# Mutations of a nanobody against long-chain fatty aldehyde decarbonylase

Target, a bacterial long-chain fatty aldehyde decarbonylase: MNALVQQDWQSFLDEVTASESKHYLWLRSLSYLEYIGYRKMVKALGYDNVNKGVYHHLTDEIQHSYMLRELAEKNFGRQKAESFSQEYQDIAEDYFQKIDGEIDAWVQKSNGAENPLYCYLLTSFIVEKRAMSVYPHYYSRLSEAPSKIIIQKIIKDESEHLSYLEGKMPLVPGFSEGQADALLAFESECFSEYLRRMQACFHRACAA

Starting nanobody (numbered sequentially along the chain, as is the target): EVQLVESGGGLVQAGGSLRLSCVASGITIEDEAMAWYRQPPGNERDWVATIAPELKLYADSVKGRFTVSRDNAKNTLYLQMNSLEPEDTATYYCWDFANSIWGQGTLVTVSS

A model of the two together, with the target as the first chain:
């Protein structure tokens, strides 16, 4: 089952990196995913609830968003296909909203109330584990040094973030390995749909 | 069933060396992003090193002293630790980012 999802993901990466327009849109969509992470943390936690570790995580998210956006423009120039930006942004928002919704329901049930910190911790943990499949596989398809250096930095930062997030998982009421597996399986379904929709979006954008 | 089994820990004097091993079963590690983490006594887990195809990354505190590697034929991940310091004392874990599973870890104690 995971092998079939893995094969579709590899085929997707081969396709998008083989086309300058699709590669540009791929980088812009990654940049937007990083921006969503930043925005959700700021909205959910507020200024007074952001400790030093969360502040570092927040700073890295917006830096990653910036670096990926700059890489897209530097490597490929501004592409005509960027006029489809609302569509890939909506697809990214839907991916996050499904994950947020599942986690919010879980936290509310386990904690008896909403808890933005627990939702931040779980969402970040799940999404950043996905990032550690995405970025290393994408890295392996790069040959030029500036792109490799930027993606390396993101992979390093995500490895460090996951250390922090894993250390905080025991604080989340009702969290267990079985629930982590269930959330990872749910995310996998969301990511498969995300890839399908992005592929279709990129095809339409490049055909126009 | 995915399993990760760490070994090679022990007691070593400062300045010494150890090589840790992580044998994987139920997955093939060749194309996976994998990492070493460590948990000092009474503290949270810290990231140590990440390996992926054509990529090795290290925490600043171990860069130049530790080397991550893998043997695809043995489906085994390694951590070569040189110039060990008392601050390196921890339980060391290997981790596959695609899974939620941790092994039992292997304890490294560095005496001054």
């Amino acid at each position: 089952m995971n092998a079939l999802v893995q094969q579709d993901w590899q085929s997707f990466l081969d396709e998008v990196t083989a086309s300058e327009s699709k590669h540009y849109l791929w980088l812009r969509s990654l940049s937007y995913l990083e921006y969503i992470g930043y925005r959700k943390m700021v909205k959910a936690l507020g200024y007074d609830n952001v400790n030093k570790g969360v502040y570092h995580h927040l700073t890295d998210e917006i830096q990653h968003s910036y670096m990926l956006r700059e890489l897209a423009e530097k490597n490929f120039g501004r592409q005509k296909a960027e006029s489809f930006s609302q569509e890939y942004q909506d697809i990214a928002e839907d991916y996050f909203q499904k994950i947020d919704g599942e986690i919010d329901a879980w936290v509310q049930k386990s904690n008896g109330a909403e808890n933005p910190l627990y939702c931040y911790l779980l969402t970040s943990f799940i999404v950043e584990k996905r990032a550690m499949s995405v970025y290393p596989h994408y890295y392996s398809r790069l040959s030029e040094a500036p792109s490799k250096i930027i993606i390396q930095k993101i992979i390093k930062d995500e490895s460090e973030h996951l250390s922090y997030l894993e250390g905080k998982m025991p604080l989340v009421p009702g969290f267990s390995e079985g629930q982590a597996d269930a959330l990872l399986a749910f995310e996998s379904e969301c990511f498969s749909e995300y890839l399908r929709r992005m592929q279709a979006c990129f095809h339409r954008a490049c055909a126009a | 069933e995915v399993q990760l089994v760490e070994s090679g820990g022990g007691l070593v004097q400062a300045g010494g060396s150890l090589r840790l091993s992580c044998v994987a079963s139920g997955i093939t590690i060749e194309d996976e992003a994998m990492a070493w983490y460590r948990q000092p006594p009474g503290n949270e887990r810290d990231w140590v090193a990440t390996i992926a195809p054509e990529l090795k990354l290290y925490a600043d505190s171990v860069k130049g002293r530790f080397t991550v590697s893998r043997d695809n034929a043995k489906n085994t991940l390694y951590l070569q630790m040189n110039s060990l310091e008392p601050e390196d004392t921890a339980t060391y874990y290997c981790w596959d980012f695609a899974n939620s599973i941790w092994g039992q870890g292997t304890l490294v104690t560095v005496s001054s």

All structures and effects on binding described here are computed from a model's assessment of the interface, and none is measured.

Design 1. The triple mutant E54L/D96E/S100R is predicted to bind much more weakly than its parent, the starting nanobody. In the parent, S100 in CDR3 forms a hydrogen bond with target D181, while E54 in CDR2 only grazes target Y139 and K148, and D96 in CDR3 grazes target K129. The mutant cannot be placed on the target with any confidence, so its contacts are unknown. Arginine might seem a natural partner for D181, but it may be too long for a site that holds a serine. The loss cannot be assigned to any one of the mutations, and the parent is kept.

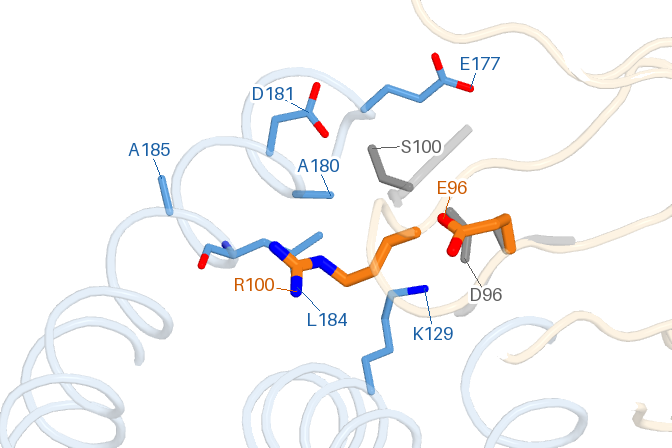
S100R and D96E, with the mutant laid onto the parent's pose near target K129, E177, D181 and L184; old side chains are gray, new ones orange and target residues blue. Each close-up shows one of several predicted models, with close polar atoms joined by dashes; a bond that most other predictions lack is treated as absent in the text.

Design 2. A52G, in CDR2, is expected to reduce affinity sharply. The alanine makes only light contact with target P136, and the glycine has no stable contact with the target. So small a change in contacts does not account for the size of the effect. One possibility is that the methyl group helps to hold this part of the loop in shape, and that glycine leaves it too free. A52 is retained.

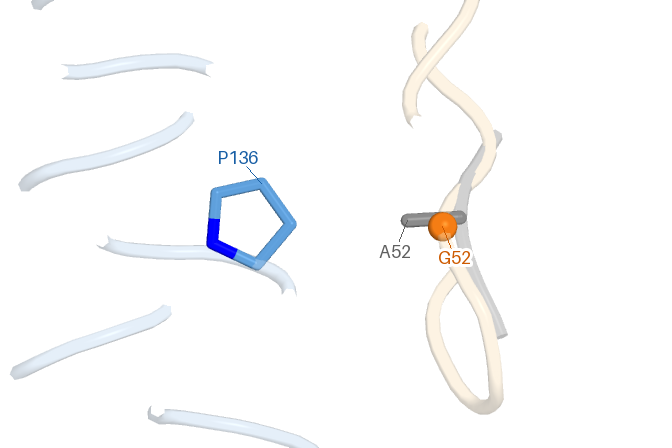
A52G beside target P136.

Design 3. With L57A, the nanobody is predicted to bind far more weakly. L57, in CDR2, lies against Q152, I155 and K156 on a target helix, where a leucine can cover both the isoleucine and the aliphatic parts of its polar neighbours. Alanine no longer reaches this patch. Binder K56 gains a backbone hydrogen bond to target Q152, but binder W95 loses its contact with target K129. The likely cost is the loss of buried nonpolar surface, which the new bond does not make up for. The parent stands.

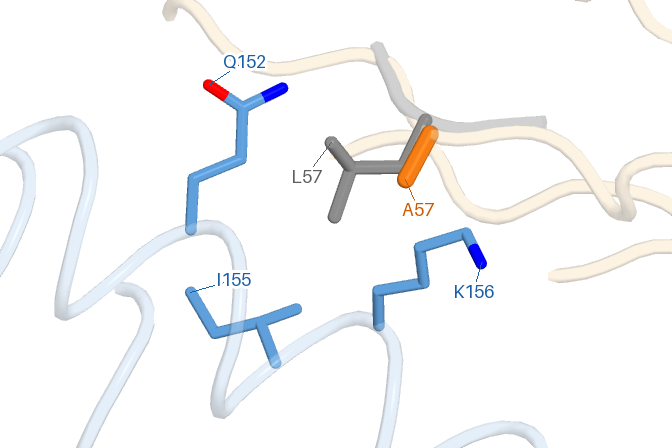
L57A with target Q152, I155 and K156.

Design 4. P53I/D96I/S100A is expected to enhance affinity. In CDR2, P53 only brushes target Y139, whereas I53 rests against target P136 and H137. In CDR3, I96 stays at the edge of target K129, as the aspartate did. A100 gives up the serine's hydrogen bond to target D181 and sits loosely among target F125, E177, A180, D181 and L184, a partly nonpolar site that may suit a methyl group. Elsewhere, binder W95 gains contact with target E166, and binder A33 loses contact with target P136. All the new side chains are nonpolar, but their separate contributions are unresolved. This design becomes the parent.

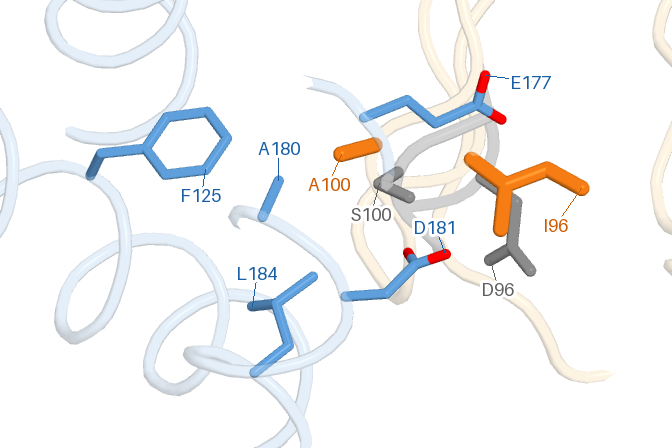
S100A and D96I, with target F125, E177, A180, D181 and L184.

Design 5. A large drop in affinity is predicted for L57Y. The tyrosine still meets target K156 and forms a hydrogen bond to the backbone of target Q152, but the leucine's contact with target I155 is gone and the nanobody shifts on the target. Framework W47 gains contact with target S163. However, framework Y37 loses both its hydrogen bond to the backbone of target S159 and its contact with S163, and the salt bridge from binder E44 to target K168 breaks. The ring appears to fit the patch poorly enough to disturb distant contacts. Together with L57A, this suggests that the site needs a side chain close to leucine in size and shape. The mutation is not kept.

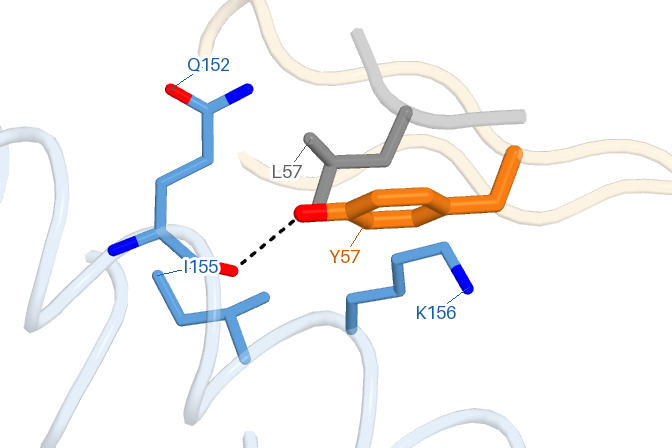
L57Y with target Q152, I155 and K156.

Design 6. E32N/E54R/L57V is predicted to bind much more weakly than the parent. In the parent, E32 in CDR1 is only marginally in contact with target Q6, E54 has no lasting contact, and L57 occupies its helical patch. The mutant is modelled in a different pose altogether. Binder N32 hydrogen-bonds to target Q97, binder R54 contacts target E102 and F186 and forms a salt bridge with target E189, and binder V57 lies against target A105 and K109. These contacts belong to a less favorable arrangement and are not additions to the original interface. Shortening L57 may contribute, as it does in design 3, but the valine is not tested alone. The parent is unchanged.

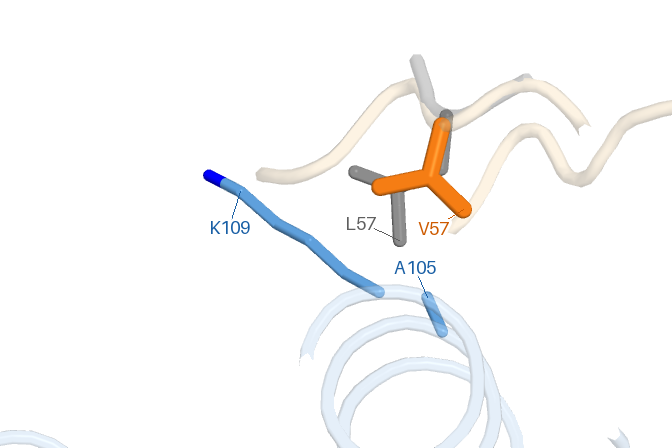
L57V, with the parent laid onto the new pose near target A105 and K109.

Design 7. Combining T50K/I53V/L57Y, all in CDR2, is expected to reduce affinity greatly. T50 hydrogen-bonds to target S159, and the longer lysine bonds to that serine, to its backbone and to target S163. V53 keeps the contact with target P136 but exchanges H137 for Y139, and Y57 holds on to only K156 of the leucine's patch. The pose shifts, bringing binder D31 against target H137, S140 and R141, with a salt bridge to the arginine. As in design 5, binder Y37 loses its contacts with target S159 and S163, and binder E44 loses target K168. L57Y alone produces these same losses, so it could explain the result, and the added polar contacts do not compensate. None of the mutations is carried forward.

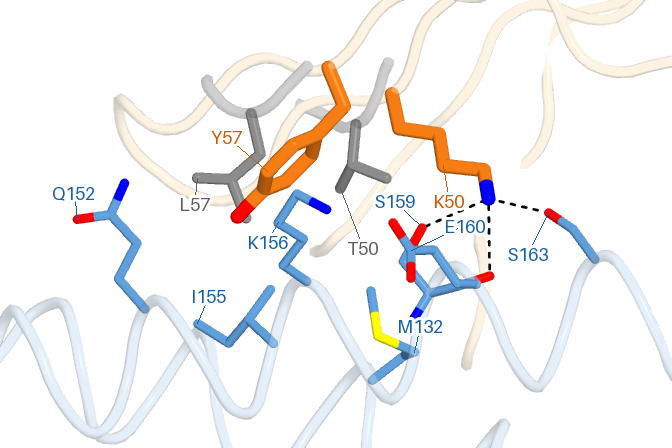
L57Y and T50K, with target Q152, I155, K156, S159 and S163.

Design 8. Y58F is predicted to leave affinity essentially unchanged. Both the tyrosine and the phenylalanine at this CDR2 position lie at the fringe of target K156. The hydroxyl group therefore seems to do little at the interface, even though the neighbouring position 57 is so sensitive. The parent keeps Y58.

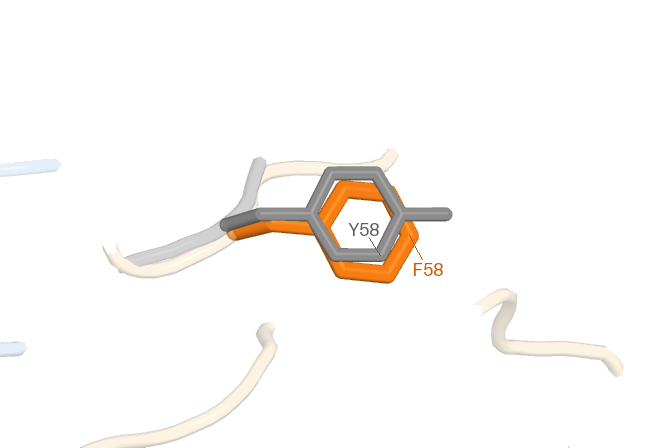
Y58F, with no target residue close enough to be drawn.

Design 9. The CDR1 mutant D31S is predicted to bind about as tightly as the parent. D31 is in light contact with target Q6 and H137, and the serine keeps only the contact with Q6. Framework W102 also gains contact with target E177. The negative charge at position 31 appears dispensable in this pose, as might be expected of a residue on the rim of the interface. The mutation is not adopted.

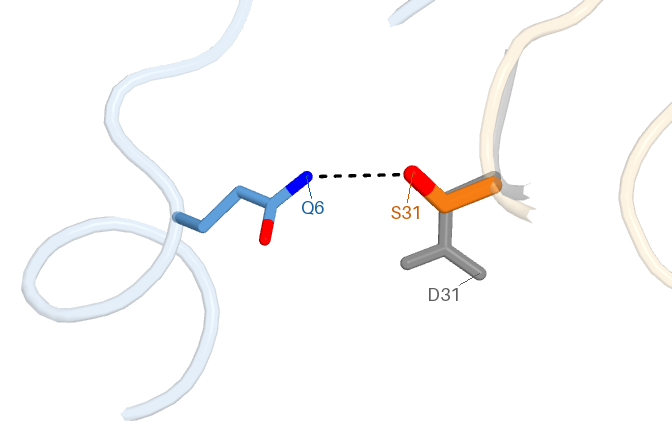
D31S near target Q6.

Design 10. I53P/F97Y/A98E is expected to reduce affinity substantially. Restoring proline at 53 replaces the isoleucine's packing against target P136 and H137 with slight contacts to H137 and S140, while binder A33 regains P136. In CDR3, Y97 lies against target M132 and L162 as F97 does and adds a hydrogen bond to target S159. A98 only skims target L184, whereas E98 reaches target M1, forms a salt bridge with R130 and hydrogen-bonds to S133. Meanwhile, the backbone hydrogen bonds from binder residues 97 and 99 to target K129 are both lost. The new side-chain bonds may draw CDR3 away from its hold on K129, although no single mutation can be held responsible. The parent is retained.

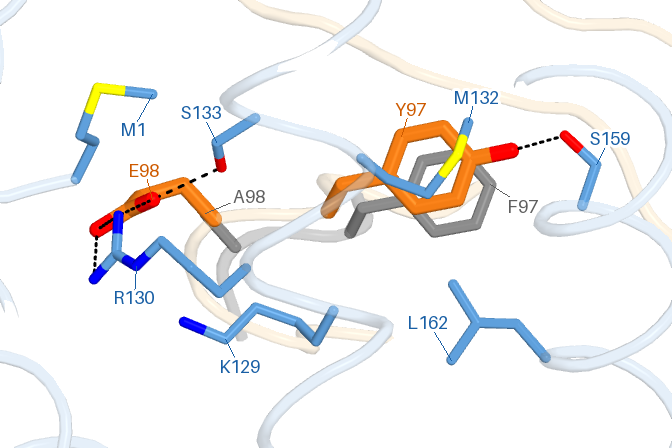
F97Y and A98E, with target M1, K129, R130, M132, S133, S159 and L162.

Design 11. L55Q, in CDR2, is predicted to make the nanobody bind far more weakly. L55 nestles against target Y139, Q152 and I155. Glutamine still meets Y139 and Q152 but loses I155, and a new backbone hydrogen bond from binder D31 to target H137 does not offset this. The two side chains are of broadly similar size, so the likely problem is a polar amide on a surface that favors hydrocarbon. As at position 57, the predicted weakening accompanies loss of contact with target I155. L55 stays.

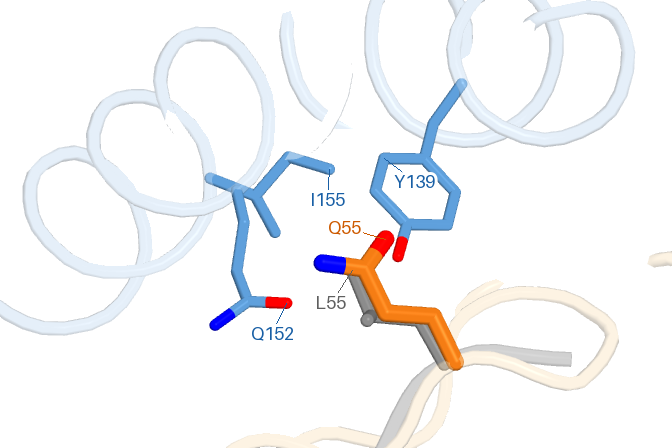
L55Q with target Y139, Q152 and I155.

Design 12. For E54P/L57F/Y58S, the prediction is much weaker binding. Of these CDR2 residues, only L57 is closely engaged in the parent, with target Q152, I155 and K156; E54 has no persistent contact and Y58 just reaches K156. No reliable pose is obtained for the mutant, so contacts cannot explain the result. A poor fit of phenylalanine would agree with the behaviour of tyrosine at 57, but the proline or the loss of the ring at 58 could also alter the loop. The parent is kept.

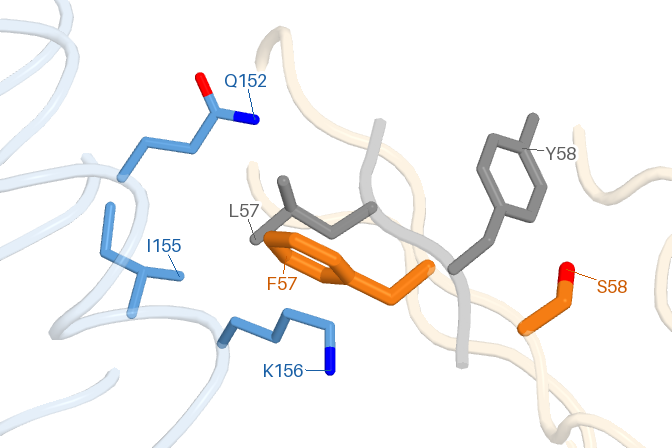
L57F and Y58S, with target Q152, I155 and K156.

Design 13. I53G is expected to have little or no effect on affinity. The isoleucine lies against target P136 and H137, and the glycine makes no stable contact with the target. That packing thus seems to contribute little, and is unlikely by itself to explain the predicted gain in design 4. The contrast with A52G shows that adjacent loop positions can differ greatly in their tolerance of glycine. I53 remains in the parent.

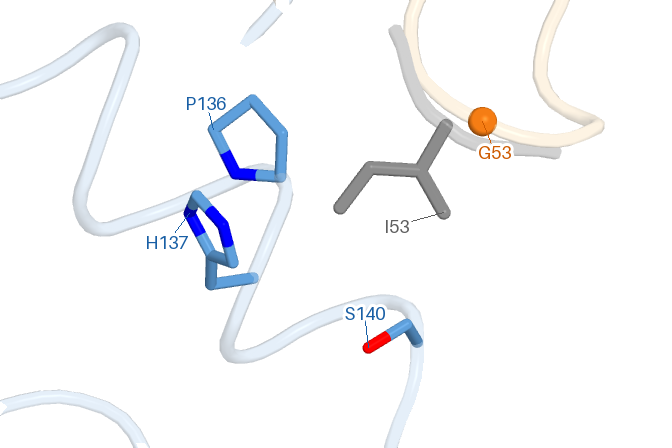
I53G near target P136, H137 and S140.

Design 14. The CDR3 mutant F97Q is predicted to bind more tightly. F97 lies against target M132 and L162, and its backbone hydrogen-bonds to target K129. Glutamine keeps that bond and the M132 contact, gives up L162, and now both lies along K129 and hydrogen-bonds to its backbone. Nearby, binder W95 gains contact with target M132, and binder A100 settles against target A180 and forms a backbone hydrogen bond to D181. A slimmer side chain with a polar tip appears to secure the loop to K129 and let its neighbours sit closer. This design becomes the parent.

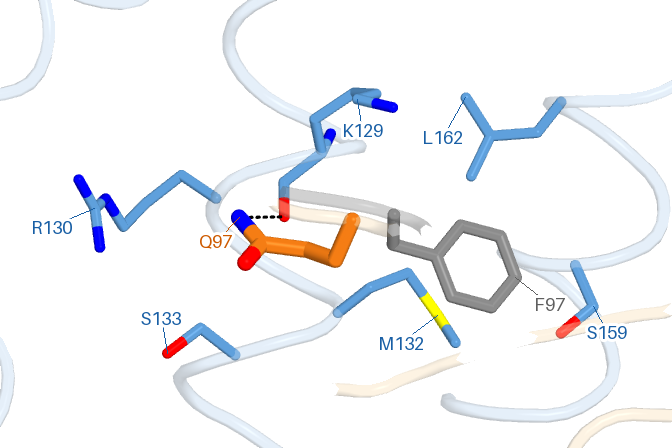
F97Q with target K129, R130, M132, S133, S159 and L162.

Design 15. Y58F, now made in the parent carrying Q97, is predicted to bind about as tightly as that parent. Either ring makes only glancing contact with target K156, as in design 8. The hydroxyl again appears unimportant, and Y58 is kept.

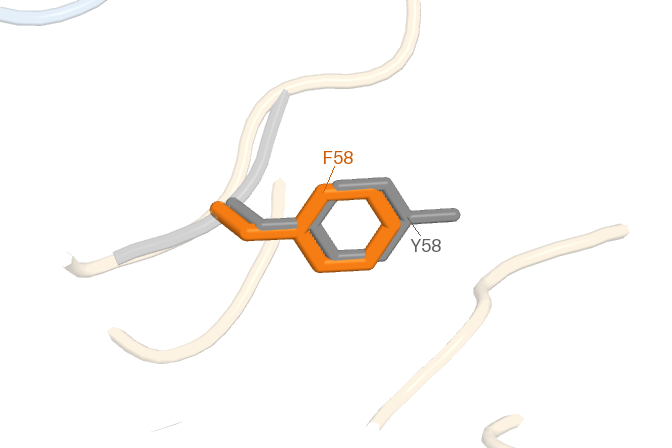
Y58F in the parent carrying Q97, with no target residue near enough to be drawn.

The best design overall is design 14, which carries P53I/D96I/F97Q/S100A. Its interface is modelled with confidence, and it is predicted to bind much more tightly than the starting nanobody.

Final sequence: EVQLVESGGGLVQAGGSLRLSCVASGITIEDEAMAWYRQPPGNERDWVATIAIELKLYADSVKGRFTVSRDNAKNTLYLQMNSLEPEDTATYYCWIQANAIWGQGTLVTVSS

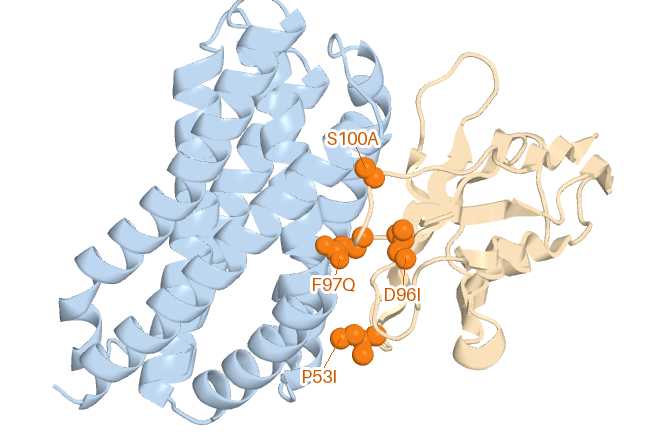
The final complex, with the target in pale blue, the nanobody in pale orange and the side chains that differ from the start as orange spheres.

Against this largely helical site, the predictions favor a nanobody that engages through CDR2, CDR3 and the framework together. In CDR2, they favor leucines at 55 and 57 to cover target I155 and its neighbours Y139, Q152 and K156, and alanine over glycine at 52, beside target P136. In CDR3, they favor glutamine over phenylalanine at 97, with backbone hydrogen bonds from binder residues 96, 97 and 99 to target K129. Nonpolar I96 and a small A100, the latter against target F125 and A180, are favored as part of a combination and are not tested singly.

Other modelled contacts are supplied by residues that are never mutated alone, so their individual worth is unknown. The aromatic Y37 and W47, with T50, engage the target helix around S159 and S163. W95 lies against target K129, M132 and L162, and both W95 and W102 hydrogen-bond to target E166. The acidic E44 and D60 pair with target K168 and K156, respectively.

Binder positions 31, 53 and 58 tolerate the single mutations tried, with no predicted gain. The predictions argue against glycine at 52, a polar residue such as glutamine at 55, and a smaller or aromatic side chain at 57. They also disfavor designs that gain hydrogen bonds or salt bridges while losing the framework contacts of Y37 and E44 or the hold of CDR3 on target K129.